Client: How does a nanobody grip a site made mostly of strands, where small polar side chains lie among hydrophobic patches and charges of both signs? The target is a DUF1579 domain-containing protein from Chitinophaga lutea.

Target sequence: MAHMPMAAEWFRFIFTAYSISSHMQRNPALETLVGTWRTTGQLVADPSRQLEGTDSYEWYEGSSLLLHRIAVTMGTEPVIGLEIISYDEELRHFSMHHFDAAGRLQVSAGSFHDNAWTFTSASERGIFTFSSNAQVLSGTWEKLSDNNKWEPWLAVRLEKQ

Starting nanobody: QVQLQESGGGLVMTGGSLRLSCAVSGRTEYLQALAWFRQAPGKEREFVSGMFVVNDNTYSADSVKDRFTISRDKTKNTVYLQMNSLKPEDTAVYYCAAMGLGPPDDTEGPENFDYWGQGTQVTVSS

Consultant: It has to cover the hydrophobic patches while finding partners for the polar groups it buries. Every structure and outcome here is computed, and none is measured. Numbering runs sequentially along each chain, with no antibody scheme. Mutations are always in the binder, and each variant is compared with the reference, the best design so far.

Client: Binder Y30, in CDR1, packs against target L91, H93, S95 and V107 and hydrogen-bonds to S95. Y115, in CDR3, grazes L91. Does Y30->R + Y115->P tighten or loosen the modelled complex?

Consultant: It loosens it, and no reliable pose emerges. Losing the Y30 ring or constraining CDR3 with proline could each be responsible.

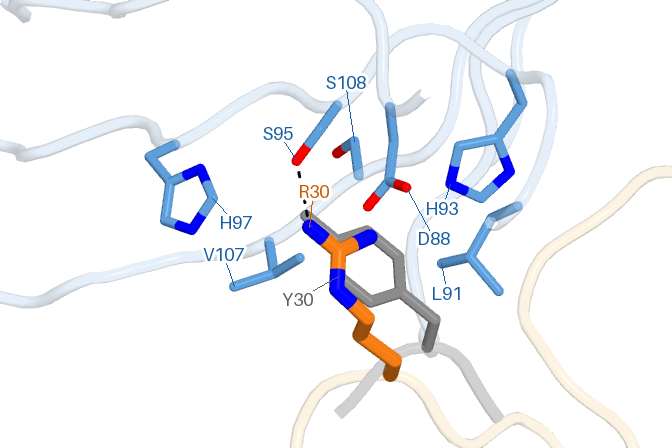
Y30->R near target L91, H93, S95 and V107, with the old side chain gray, the new one orange and target residues blue. The close-ups each come from a single predicted structure, whose polar contacts are dashed; the description keeps to bonds found in a majority of the models.

Client: Binder F52, in CDR2, rests against target L144 and N148. Is Y30->V + F52->L a gain, loss or wash?

Consultant: A large predicted loss, with no dependable pose. Both replacements are hydrophobic, so ring shape or reach may matter.

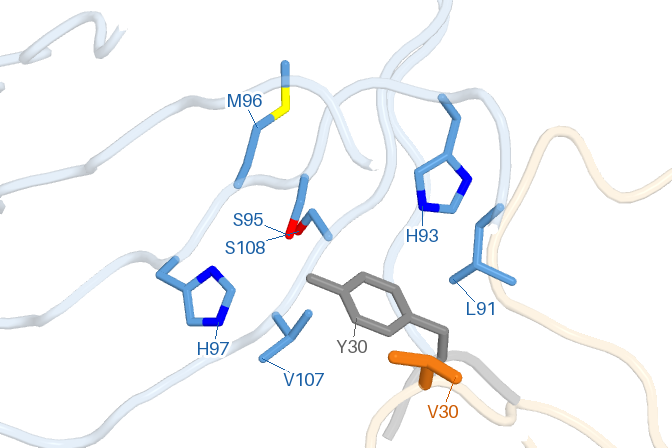
Y30->V near target L91, H93, S95 and V107.

Client: Binder D105, in CDR3, forms a salt bridge with target R125. Does Y30->N + D105->E do anything to binding?

Consultant: Yes, it weakens predicted binding. N30 only brushes V107, and E105 holds no steady contact despite keeping the charge. Either loss could matter.

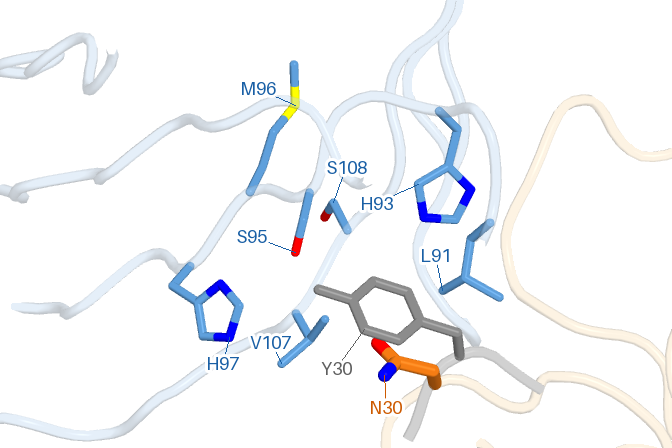
Y30->N near target H93, S95 and V107.

Client: Binder Q32, in CDR1, lightly touches target T120, S121, A122 and W150. What does Q32->L do to affinity?

Consultant: It leaves predicted affinity about the same. Leucine packs against A122 and W150, but that brings no clear benefit here, and the reference stays.

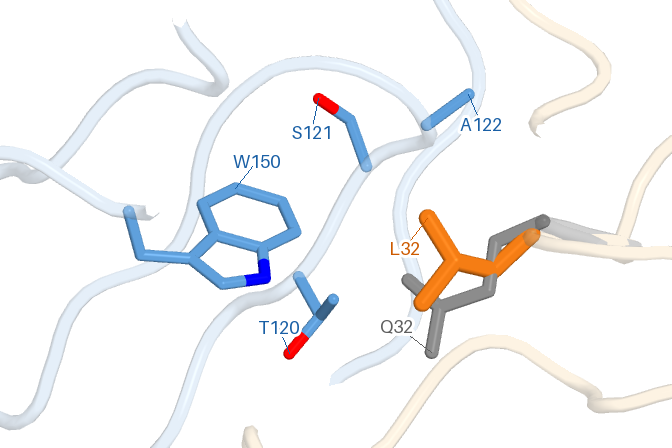
Q32->L near target T120, S121, A122 and W150.

Client: Binder R27, in CDR1, forms salt bridges with target D88 and E90 and leans on L91. N57, in CDR2, hydrogen-bonds to N148 and the D146 backbone. Is R27->L + N57->L favourable?

Consultant: No, it is predicted to be strongly unfavourable, and the pose is uncertain. Leucine side chains can make none of those polar interactions, though the two effects cannot be separated.

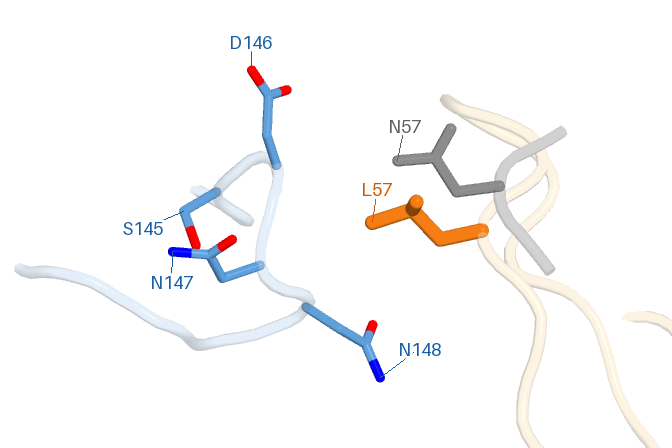
N57->L near target D146 and N148.

Client: Binder P103, in CDR3, packs against target T118, and its backbone hydrogen-bonds to R125. Does R27->F + P103->D tighten or loosen the complex?

Consultant: It loosens the modelled complex greatly, leaving no trustworthy pose. Plausibly, phenylalanine forfeits the salt bridges while aspartate puts charge where a nonpolar ring sat.

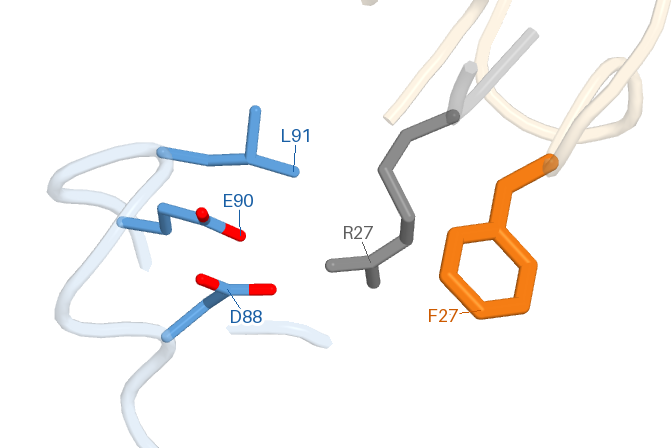
R27->F near target D88, E90 and L91.

Client: Y30->L + N57->R changes the ring by target S95 and the amide by N148. Gain, loss or wash?

Consultant: A large predicted loss, without a credible pose. Leucine lacks tyrosine's hydroxyl, and arginine may be too bulky at 57.

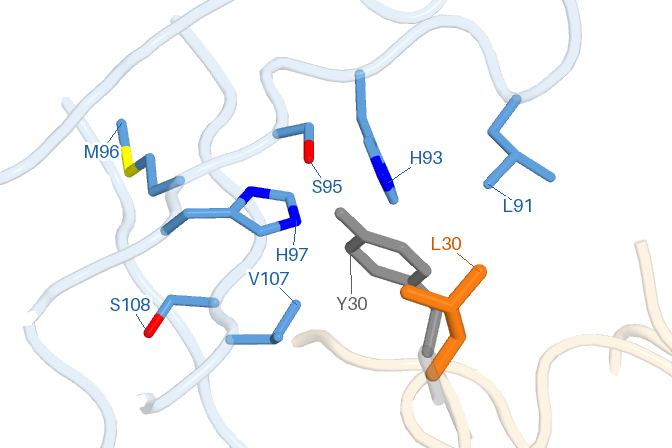
Y30->L near target L91, H93, S95 and V107.

Client: Does Q32->P + F52->Y, beside target W150 and L144 respectively, affect binding?

Consultant: Yes, predicted binding is far weaker and the pose unresolved. Proline may distort CDR1, or the added hydroxyl may fit poorly.

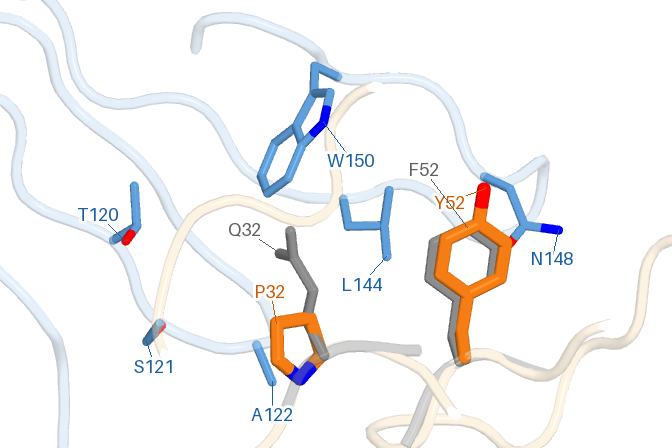
Q32->P + F52->Y near target A122, L144, N148 and W150.

Client: Binder G100, in CDR3, has no steady contact, while N57 has its hydrogen bonds to target D146 and N148. What does N57->G + G100->R do to affinity?

Consultant: It raises predicted affinity, and this becomes the reference. R100 hydrogen-bonds to target H93 and the L91 backbone, and binder Q1 now packs against E90. G57 only skims N148. Arginine's reach probably outweighs the lost bonds, although glycine may also help its loop.

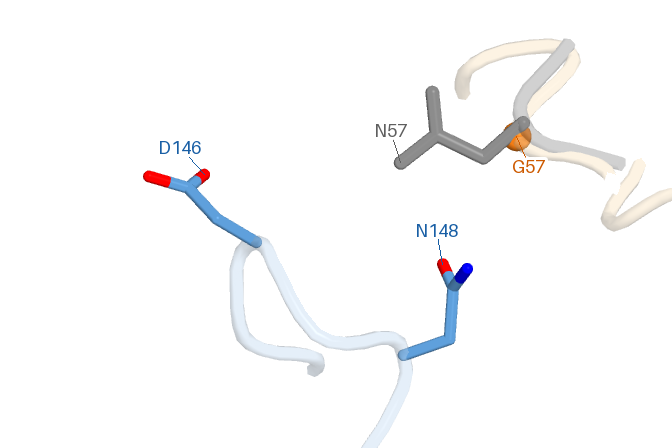
N57->G near target D146 and N148.

Client: Binder V54, in CDR2, packs against target A122 and S123, and R27 still pairs with D88 and E90. Is R27->Y + V54->A favourable?

Consultant: No, the prediction is unfavourable. Y27 hydrogen-bonds to E90 and packs against it and L91, while A54 keeps valine's partners. The missing salt bridges are the likelier cause.

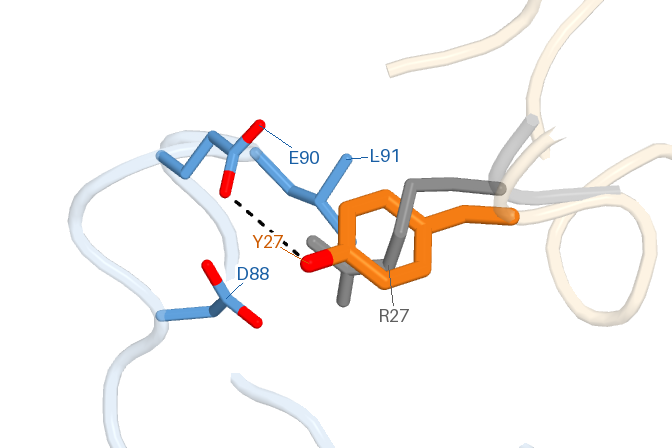
R27->Y near target D88, E90 and L91.

Client: Binder G102, in CDR3, just brushes target T120 and R125. Does G102->D tighten or loosen the complex?

Consultant: It loosens the modelled complex. Aspartate grazes T120 and makes no salt bridge to R125. The loop may need glycine's flexibility, but the contacts do not settle it.

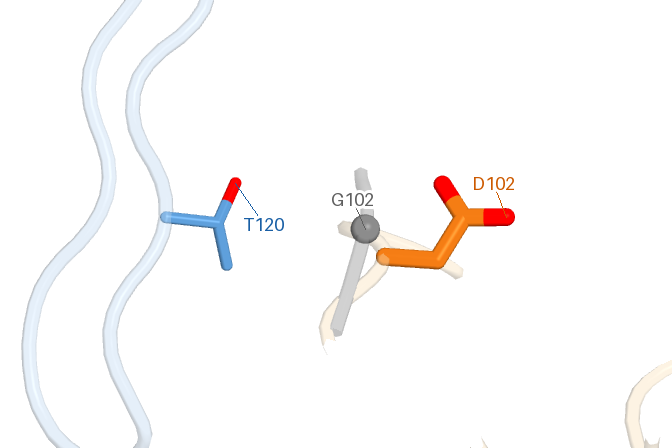
G102->D near target T120.

Client: Q32 now skims target T120 and W150, and F52 still rests on L144 and N148. Q32->D + F52->T: gain, loss or wash?

Consultant: A large predicted loss, with no reliable placement. Threonine offers L144 much less surface, and charge may be unwelcome beside W150.

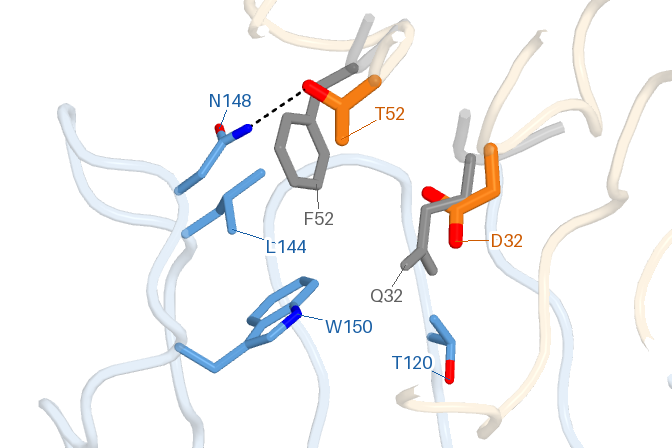
Q32->D + F52->T near target T120, L144, N148 and W150.

Client: V54 lies against target A122 and S123, and P103 now has just its backbone bond to R125. Does V54->A + P103->L change binding?

Consultant: Yes, it strengthens predicted binding, and both mutations enter the reference. L103 keeps that bond and packs against T118 and I127, while A54 retains valine's contacts. Leucine covering a hydrophobic patch is the likely reason, though neither mutation is tested alone.

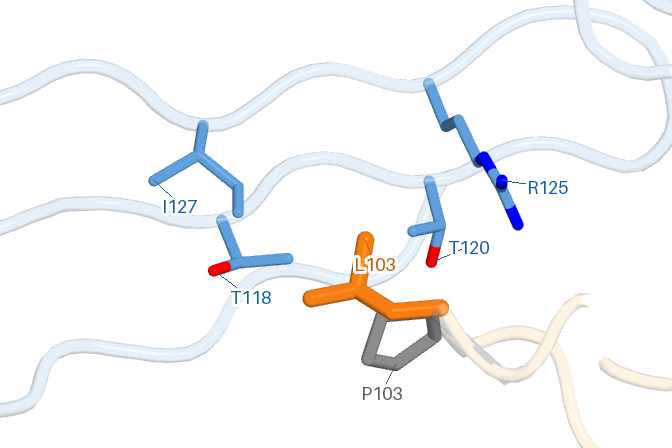
P103->L near target T118, T120, R125 and I127.

Client: Y30 now also reaches target S108 and hydrogen-bonds to H97 as well as S95. D105 still pairs with R125. What does Y30->H + D105->Q do to affinity?

Consultant: It reduces predicted affinity. H30 packs against L91, H93 and V107 without tyrosine's hydrogen bonds, and Q105 hardly meets R125. Binder G102 gains a backbone bond to T120, apparently too little to compensate.

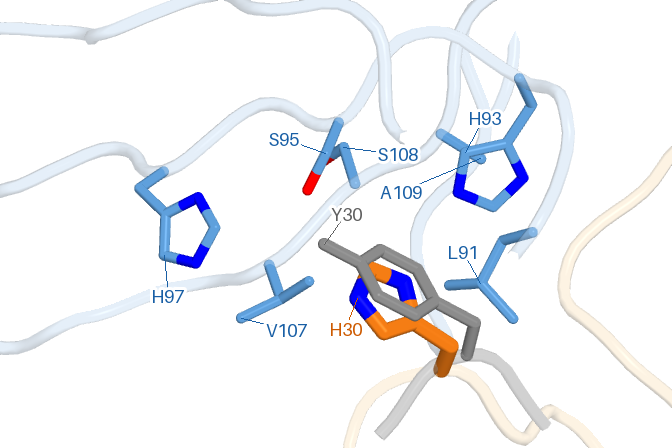
Y30->H near target L91, H93, S95, H97 and V107.

Client: In this reference, Q32 lightly touches target S121 and W150. Is Q32->L favourable here?

Consultant: Yes, it is predicted to be favourable and is carried forward. L32 again packs against A122 and W150. Binder T58 gains a backbone bond to N148, and L103 adds packing on T120 and R125, while the L103 backbone bond and D105 salt bridge to R125 disappear. This mutation was neutral earlier, so its value seems to depend on the intervening changes.

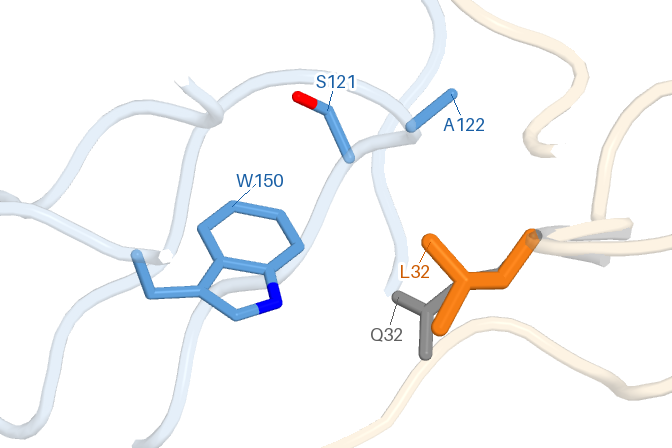
Q32->L near target S121, A122 and W150.

Client: R27 still meets target D88, E90 and L91. Does R27->W alone tighten or loosen the complex?

Consultant: It loosens the modelled complex greatly. W27 has no steady contact, binder Y30 loses packing on S95, and R100 loses packing on L91. The bulky, uncharged ring seems to unsettle neighbouring contacts too.

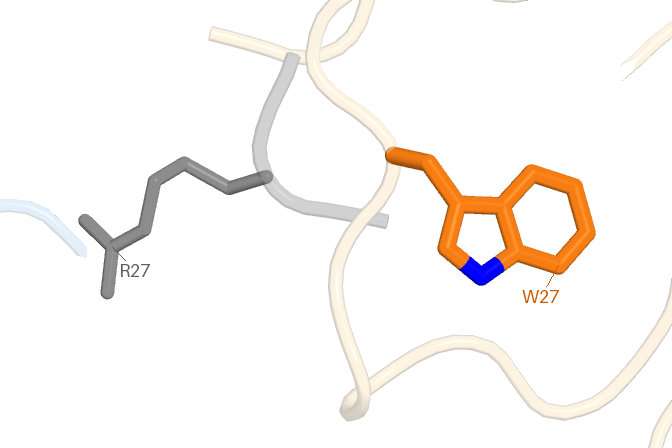
R27->W, with the old binder laid onto the new pose and no target residue near enough to draw.

Client: And R27->S, beside the same target acids: gain, loss or wash?

Consultant: A predicted loss, though smaller than with tryptophan. Serine makes no lasting contact. Since small and large neutral residues both do worse, arginine's charge and reach probably matter.

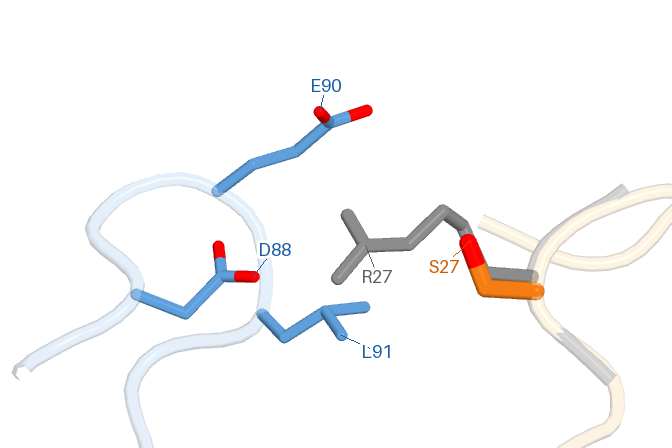
R27->S near target D88, E90 and L91.

Client: In CDR2, binder V53 grazes target A122, and N55 grazes L144, S145 and N148. Does V53->T + N55->S affect binding?

Consultant: Yes, it weakens predicted binding. T53 still brushes A122, and S55 brushes L144 and N148. The L103 backbone bond and D105 salt bridge to R125 return, while L103 loses packing on T120. These contacts do not clearly explain the decline.

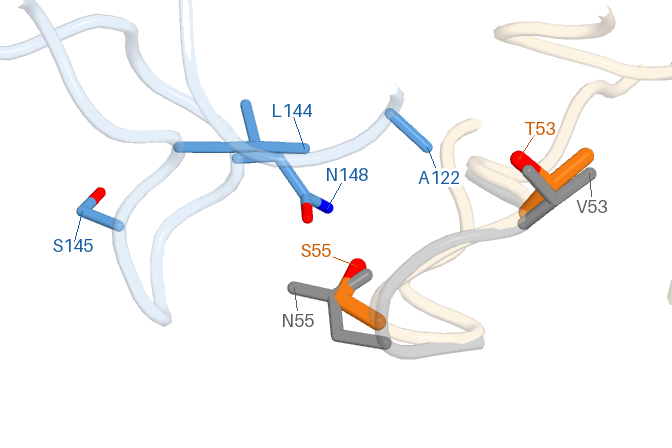
V53->T + N55->S near target A122, L144, S145 and N148.

Client: Which design is best overall?

Consultant: The one carrying Q32->L + V54->A + N57->G + G100->R + P103->L. It is predicted to bind far better than the start, with a confidently modelled interface.

Final sequence: QVQLQESGGGLVMTGGSLRLSCAVSGRTEYLLALAWFRQAPGKEREFVSGMFVANDGTYSADSVKDRFTISRDKTKNTVYLQMNSLKPEDTAVYYCAAMRLGLPDDTEGPENFDYWGQGTQVTVSS

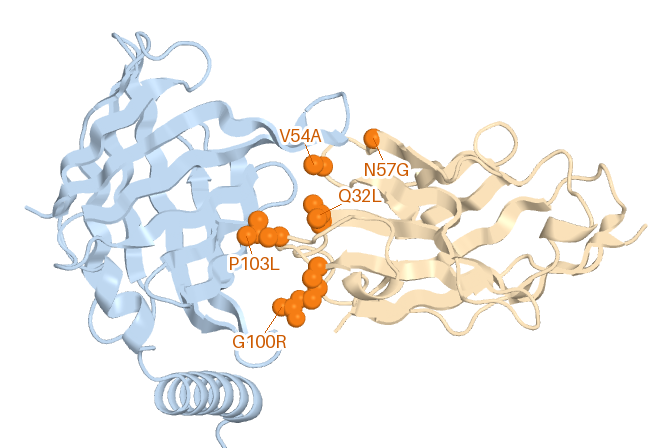
The whole final complex, with the target pale blue, the binder pale orange and side chains that differ from the start as orange spheres.

Client: What does this target want from a binder?

Consultant: The predictions favor arginine at binder 27, facing target D88 and E90, and arginine at 100, bonding to H93 and the L91 backbone. Beside them they favor tyrosine at 30, with ring packing and a hydrogen bond to S95, and phenylalanine at 52 against L144. Every variant replacing Y30 or F52 does worse, though always with a second mutation.

Leucines suit the rest: 103 on T118, T120, R125 and I127, the unchanged 101 across S108, A109 and T120 to A122, and 32 on A122 and W150, which helps only in the later background. Small residues are accommodated at 54 and 57, and the D105 salt bridge appears dispensable.

The predictions argue against neutral residues at 27 and aspartate at 102. Less certainly, since the evidence comes from paired mutations, they disfavor aspartate at 32 or 103, proline at 32 or 115, and bulky residues at 57.